# Designing a minibinder against glutamyl-tRNA amidotransferase

The target is glutamyl-tRNA amidotransferase from Spirochaetia.

Target sequence: MSSLMERIESDLKTAMKSRDQETLSTLRLLKSDIQYEMTKSGAKELADADVESVIKKAVKKRQESIVDLDKAGRTDESELEKRAIEKLKSYLPEELSEEAIAAEIDAVIAANPEEKNFGKLMGQVMGRLKGKNADGALVRSLLQNKIGN

Starting minibinder: ERETREFLALFDSFLAALNGDDEDDEVARYFRSLSPEERQEFMKKIREELRRMDRRLLRRAVRRR

Computed backbone of the complex, before any changes:
């Protein structure tokens, strides 16, 4: 069993004991998603990277559901989805805060004070963020703001 | 709802049977006897029902606060 699967199983057991229905719902659906992938591949277990891929897809699906729920005025259900997303993201490499991303961008800009090319700066920023979980849209937005575009 | 809780318990038991080491488990053997397409469709239906049942429980819990 992968170390990520061990965490998920441990959290599920904890949620059962504490009667944490929101966490139970989130983790049951995640387990069903994982089982679906194992069924497709014929594998008896997934490596951590494959489990992470399943989690990212689940986050994306829930983000899409939020859009529809908000359009329908179903705000309580939308908030449940947001909390589920936060729980799922906790299994992924820690997502950098806006402040942490901005600090990396500032470091790249300070190291290249005369560089104005967005693409070159973005490439260097992404290089510094390699192996970290950063929201690419937020990185682009923050870089654009800082170079005055 | 009692039916929702019974479904969730059955779902938990089903996954435990599939991922257990007992290859003679009746549920695990049945599931493996299905074609790949049948297994995927079975899992899809279970996931849809699971989502519906869990949302019923969550909506009731939210309203009781």
């Amino acid at each position: 069993m992968s170390s990520l699967m061990e965490r998920i199983e441990s959290d599920l057991k904890t949620a059962m004991k504490s009667r944490d229905q929101e966490t139970l719902s989130t983790l049951r659906l995640l387990k069903s998603d994982i089982q679906y992938e194992m069924t497709k591949s014929g594998a008896k277990e997934l490596a951590d990277a494959d489990v992470e891929s399943v989690i990212k897809k689940a986050v994306k699906k829930r983000q899409e559901s939020i859009v529809d729920l908000d359009k329908a005025g179903r705000t309580d259900e939308s908030e449940l989805e947001k909390r589920a997303i936060e729980k799922l993201k906790s299994y992924l490499p820690e997502e950098l805060s806006e402040e942490a991303i901005a600090a990396e961008i500032d470091a790249v800009i300070a190291a290249n004070p005369e560089e104005k090319n967005f693409g070159k700066l973005m490439g260097q920023v992404m290089g510094r963020l390699k192996g970290k979980n950063a929201d690419g849209a937020l990185v682009r937005s923050l870089l654009q703001n800082k170079i005055g575009n | 709802e009692r039916e929702t809780r019974e479904f969730l318990a059955l779902f938990d038991s089903f996954l435990a049977a599939l991922n257990g080491d007992d290859e003679d488990d009746e549920v695990a053997r049945y599931f493996r006897s299905l074609s790949p397409e049948e297994r995927q469709e079975f899992m899809k239906k279970i996931r849809e029902e699971l989502r519906r049942m869990d949302r019923r429980l969550l909506r009731r819990a939210v309203r009781r606060r």

Every structure and outcome described here is a computed prediction, and none has been confirmed by experiment.

## Round 1: position 57

The first mutation puts aspartate in place of Leu57, a helix 3 residue of the binder that only grazes the target's Gln21. It is predicted to be deleterious, so the starting design remains the parent.

The variant cannot be placed reliably on the target, and so slight an original contact hardly explains the loss. Aspartate is a poor helix former and may unsettle helix 3.

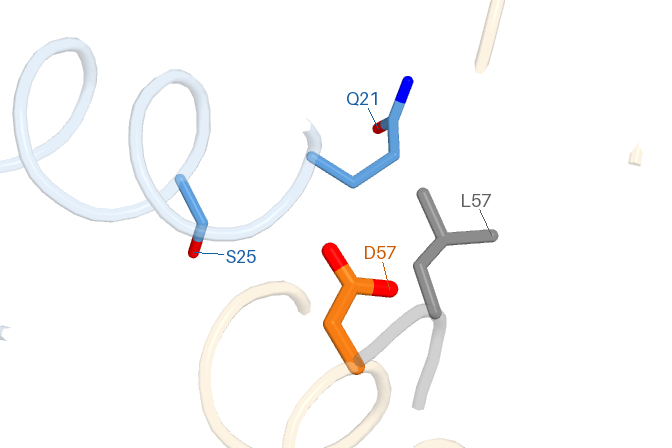
Aspartate (orange) in place of the binder's Leu57 (gray), with target residues Gln21 and Ser25 in blue. Only one of the repeated predictions is pictured each time, with dashes for its possible hydrogen bonds; the description keeps to bonds found in a majority of the models.

## Round 2: position 11

Next comes glutamine in place of Phe11, whose ring extends from binder helix 1 to lie against the target's Arg28 and Ser32. The predicted effect is deleterious, and the parent stays.

No dependable arrangement of the complex emerges. The flat ring probably covers the hydrocarbon stem of Arg28 in a way that a flexible, polar amide cannot.

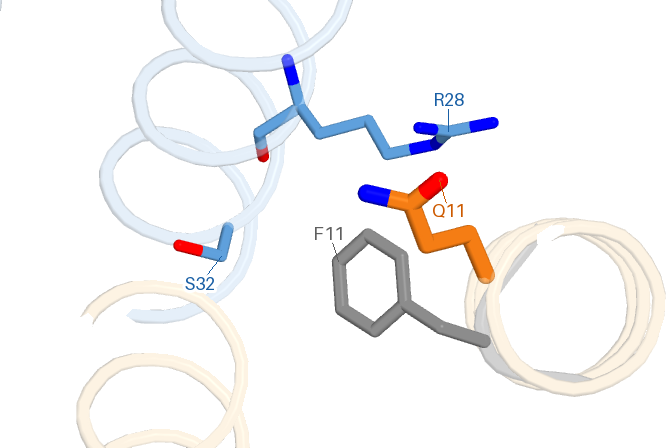
Glutamine in place of Phe11, with the variant overlaid on the parent's pose near target Arg28 and Ser32.

## Round 3: position 58

In helix 3, the binder receives isoleucine in place of Leu58, which rests on the target's Gln21, Glu22 and Ser25. This mutation is predicted to be beneficial, and the variant becomes the parent.

Ile58 meets a different helical stretch of the target, at Glu77, Leu80 and Glu81. Leucine and isoleucine are the same size, so shape is the likely cause. Branching closer to the backbone may favor a seating in which the side chain finds a hydrophobic partner in Leu80.

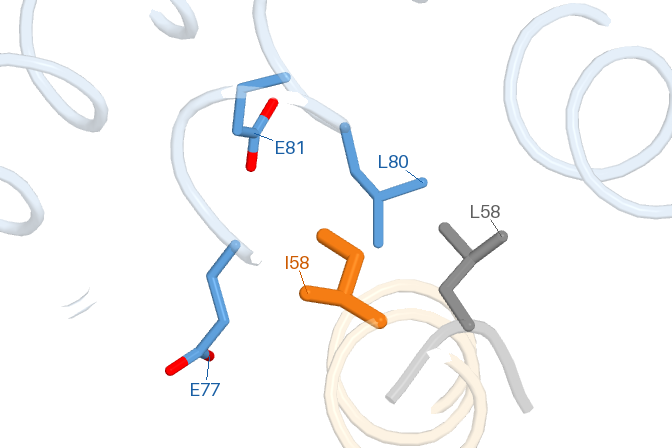
Isoleucine in place of Leu58, with the earlier binder overlaid on the new pose beside target Glu77, Leu80 and Glu81.

## Round 4: position 40

This round tries isoleucine in place of Gln40, which sits early in binder helix 3 and touches the target's Lys40. The change is predicted to be beneficial and is carried forward with Ile58.

Ile40 keeps that contact and adds the target's Tyr36 and Thr39, while the binder's Lys44 also settles against Tyr36. An aromatic ring, a threonine methyl and a lysine stem offer considerable nonpolar surface, which plausibly suits isoleucine better than glutamine.

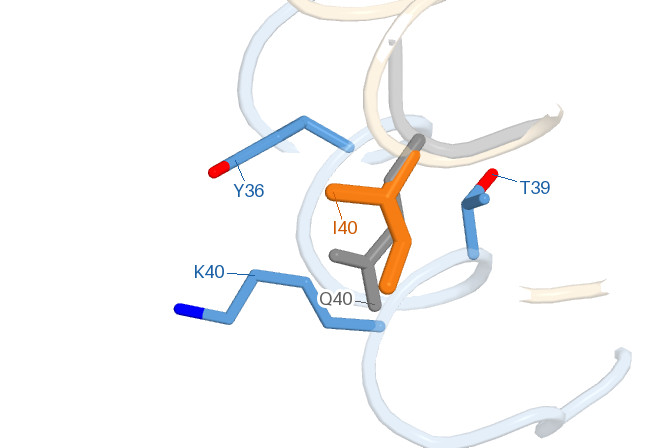
Isoleucine in place of Gln40, shown with target Tyr36, Thr39 and Lys40.

## Round 5: position 31

Binder helix 2 takes leucine in place of Phe31, a residue in only glancing contact with the target's Thr39. The mutation is predicted to be strongly deleterious and is dropped.

The variant's position on the target is uncertain, and the marginal contact does not account for so large an effect. Phe31 may instead brace the binder's own helices, a job the smaller leucine would do less well.

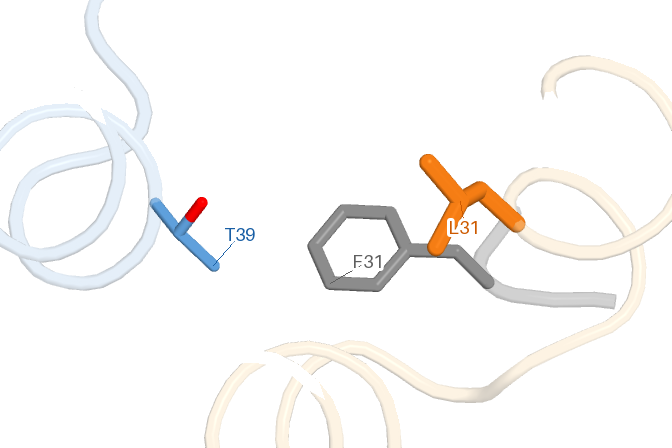
Leucine in place of Phe31, near target Thr39.

## Round 6: position 11

Here the binder has aspartate in place of Phe11, the helix 1 ring that lies on the target's Arg28 and Ser32. The parent is retained, because the change is predicted to be deleterious.

Asp11 scarcely reaches Arg28. The binder's Leu15 and Asp54 also lose contact with target Gln35 and Leu29, respectively, although its Leu57 picks up target Glu22. Taken with the glutamine result, this suggests that position 11 needs nonpolar bulk, even beside a positive charge.

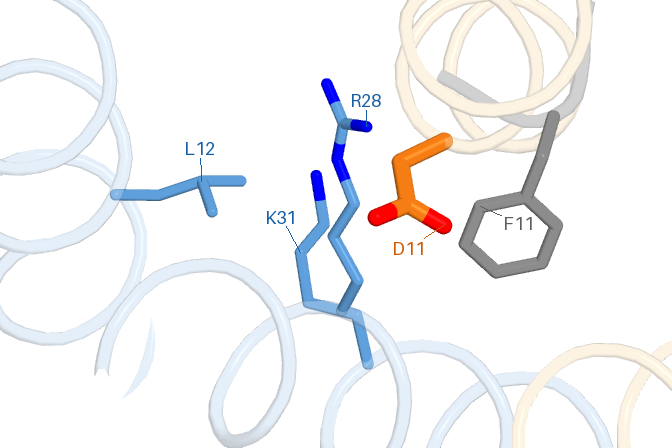
Aspartate in place of Phe11, with the parent overlaid on the new pose near target Leu12, Arg28 and Lys31.

## Round 7: position 50

The mutation is tyrosine in place of Leu50, which presses on the target's Arg28 and Leu29 from the middle of binder helix 3. It is predicted to be deleterious, so leucine stays.

Tyr50 keeps both partners and adds target Ser32, and the binder's Asp12 and Arg47 gain packing against target Arg28 and Asp33, respectively. However, the binder's Phe11 comes off Arg28. The larger tyrosine may displace a contact worth more than those it brings.

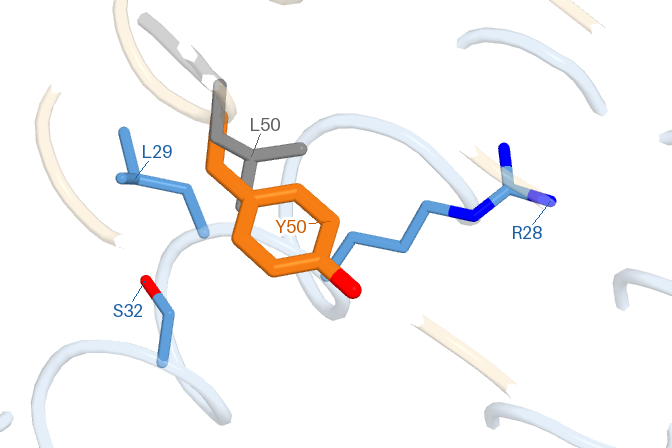
Tyrosine in place of Leu50, beside target Arg28, Leu29 and Ser32.

## Round 8: position 58

Helix 3 now carries tryptophan in place of Ile58, which in this parent contacts the target's Glu77 and Leu80. The effect is predicted to be neutral, and the parent keeps isoleucine.

Trp58 spans target Glu22, Ser25 and Leu80, and the binder's Asp54 is no longer close to the similarly charged target Glu81. Both tryptophan and isoleucine reach Leu80, whereas the original leucine does not, so that contact may matter more than side-chain size.

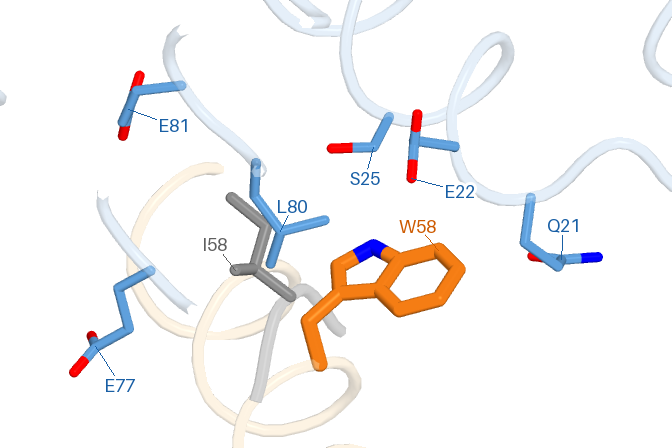
Tryptophan in place of Ile58, among target Gln21, Glu22, Ser25, Glu77, Leu80 and Glu81.

## Round 9: position 43

This variant has phenylalanine in place of Met43, a binder helix 3 residue nestled against the target's Gln35, Tyr36 and Thr39. A strongly deleterious effect is predicted, and the parent is unchanged.

There is no trustworthy model of the new contacts. Methionine can bend to follow a surface, whereas a rigid ring probably cannot fit the same space without pushing the two proteins apart.

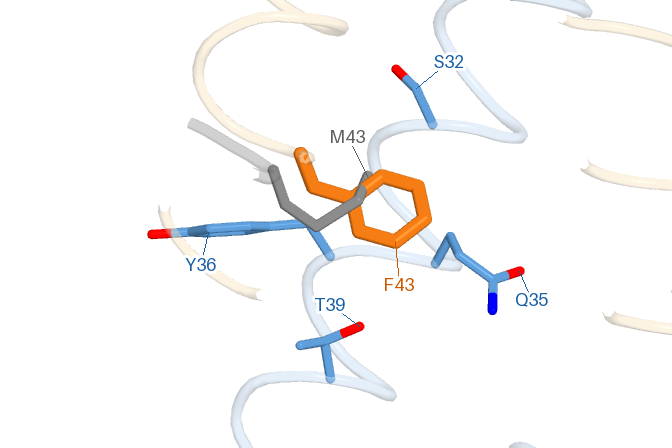
Phenylalanine in place of Met43, with target Ser32, Gln35, Tyr36 and Thr39.

## Round 10: position 8

On binder helix 1, the round tests glutamate in place of Leu8, which leans on the target's Arg28. This is predicted to be strongly beneficial, and Glu8 joins Ile40 and Ile58 in the parent.

Glu8 preserves the packing and adds a salt bridge to Arg28, while the binder's Asp54 loses its contact with target Leu29. Glutamate seems to have a suitable length to lie along the arginine and still present its carboxylate to the charged tip.

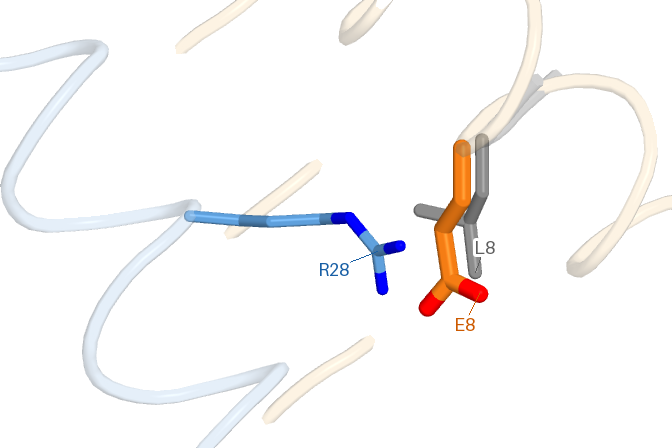
Glutamate in place of Leu8, next to target Arg28.

## Round 11: position 62

Near the end of helix 3, the binder takes arginine in place of Val62, which sits against the target's Asp76 and Glu77. The mutation is predicted to be deleterious and is set aside.

The new arginine still touches Asp76 and forms a salt bridge with Glu77, but the binder's Ile58 loses contact with target Glu81. The charge pair may not repay the cost of accommodating a long, flexible side chain where a compact one fits.

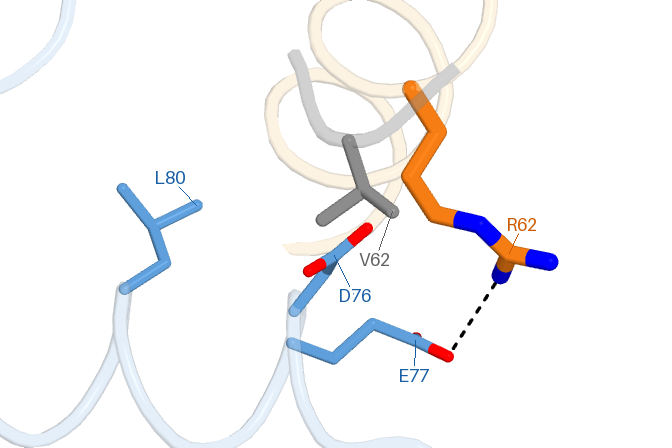
Arginine in place of Val62, near target Asp76, Glu77 and Leu80.

## Round 12: position 62

The same site now gets isoleucine in place of Val62, the binder's contact with target Asp76 and Glu77. Valine stays, since this change is also predicted to be deleterious.

Ile62 holds both contacts and adds target Leu80, so the contacts alone do not explain the result. Both replacements tried here are larger than valine, which hints that room is limited.

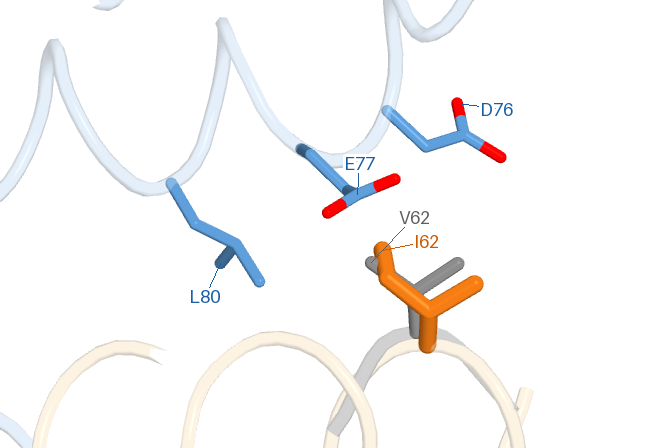
Isoleucine in place of Val62, shown with target Asp76, Glu77 and Leu80.

## Round 13: position 40

The binder receives valine in place of Ile40, the helix 3 residue covering the target's Tyr36, Thr39 and Lys40. The swap is predicted to be neutral, and Ile40 remains in the parent.

Val40 touches the same residues. This patch appears content with either branched hydrophobic side chain, and isoleucine's extra carbon seems to add little.

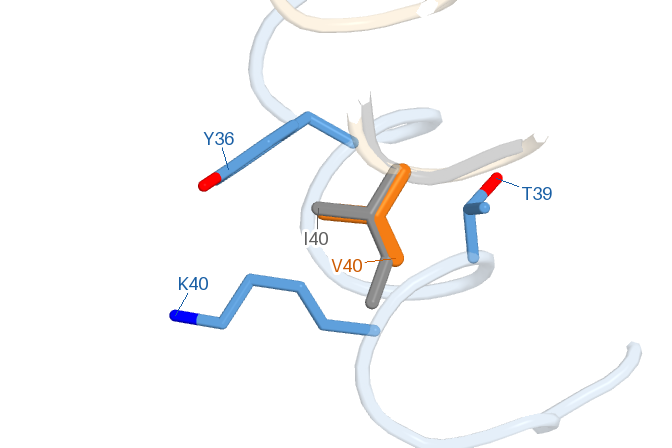
Valine in place of Ile40, beside target Tyr36, Thr39 and Lys40.

## Round 14: position 59

This round puts tryptophan in place of Arg59, a binder helix 3 residue whose positive charge lies near that of the target's Arg74. The outcome is predicted to be strongly deleterious, so arginine is kept.

Trp59 only brushes Arg74, and the binder's Arg65 gains a salt bridge with target Asp76. Neither change explains the loss. Arg59 pairs with target Glu77 in the starting design, so its attraction to this acidic neighborhood may outweigh the repulsion from Arg74.

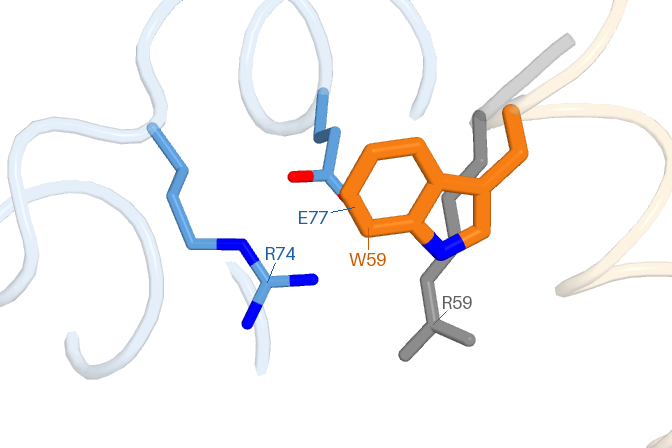
Tryptophan in place of Arg59, with target Arg74 and Glu77.

## Round 15: position 43

With Glu8 now in the parent, phenylalanine in place of Met43 is tested in a new background. The methionine, on binder helix 3, still contacts the target's Gln35, Tyr36 and Thr39. The mutation is again predicted to be strongly deleterious and is not kept.

As before, the variant has no convincing placement on the target. The gain on helix 1 apparently cannot make up for a poor local fit.

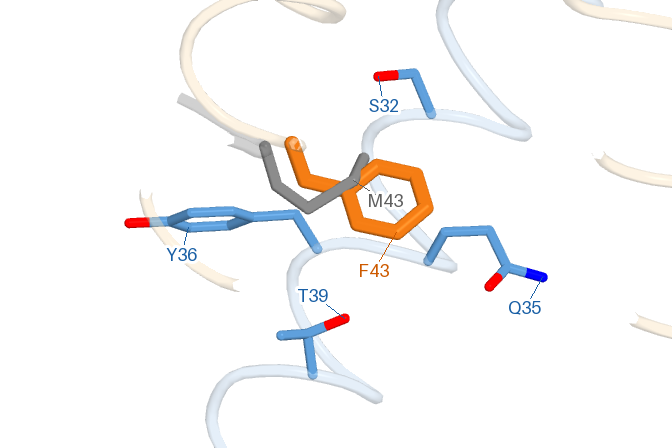
Phenylalanine in place of Met43, near target Ser32, Gln35, Tyr36 and Thr39.

## Round 16: position 8

Binder helix 1 receives aspartate in place of Glu8, which lies against the target's Arg28 and forms a salt bridge with it. This mutation is predicted to be strongly deleterious, and glutamate stays.

Asp8 shows the same packing and salt bridge, so the contacts leave the drop unexplained. Being one carbon shorter, aspartate may reach Arg28 with poorer geometry, and it is also less favorable in a helix. Negative charge alone seems insufficient here.

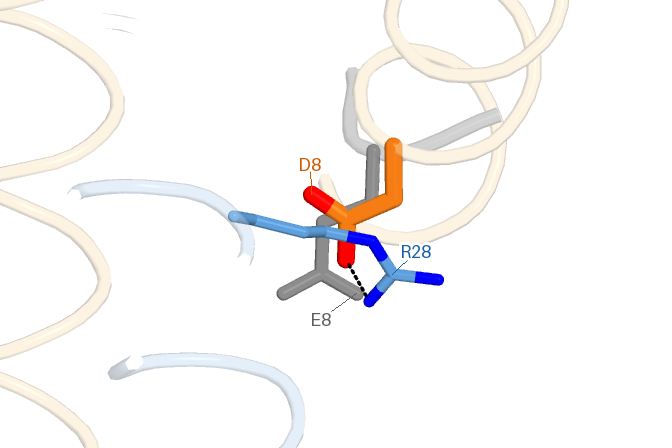
Aspartate in place of Glu8, beside target Arg28.

## The final design

The best design is the parent established in round 10, with glutamate in place of Leu8, isoleucine in place of Gln40 and isoleucine in place of Leu58. Together these mutations are predicted to be strongly beneficial relative to the start, and the interface is modelled with confidence.

Final sequence: ERETREFEALFDSFLAALNGDDEDDEVARYFRSLSPEERIEFMKKIREELRRMDRRLIRRAVRRR

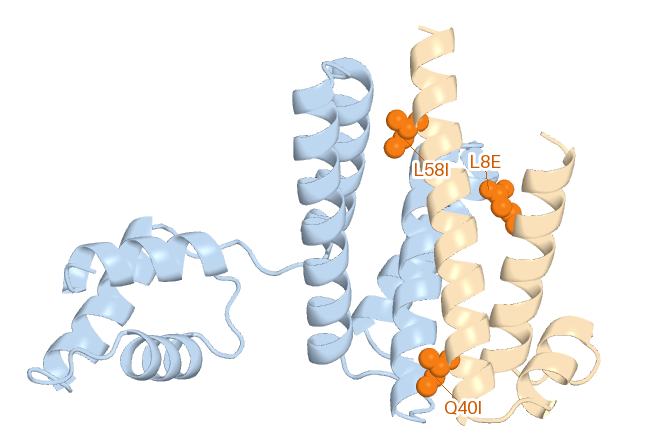
The whole final complex, with the target in pale blue, the binder in pale orange and the side chains that differ from the start as orange spheres.

## What this target wants from a binder

The predictions favor a binder that lays helices 1 and 3 across the target's helical surface and surrounds its Arg28. Around that arginine they prefer glutamate at binder position 8, phenylalanine at 11 and leucine at 50. The binder's Asp12 and Arg47 form modelled salt bridges with target Arg28 and Asp33, respectively, though neither is tested by mutation.

At the patch around target Tyr36 and Thr39, they favor a branched hydrophobic residue at binder position 40, either isoleucine or valine, and a flexible methionine at 43. At the other end of helix 3, they favor a hydrophobic residue at 58 that reaches target Leu80, along with arginine at 59 and a compact valine at 62.

The predictions argue against polar replacements for the binder's Phe11, aspartate at 8 or 57, aromatic rings at 43, 50 or 59, and larger side chains at 62. They also favor keeping the binder's Phe31, which, like its Leu57, appears to matter more than its light contact with the target would suggest.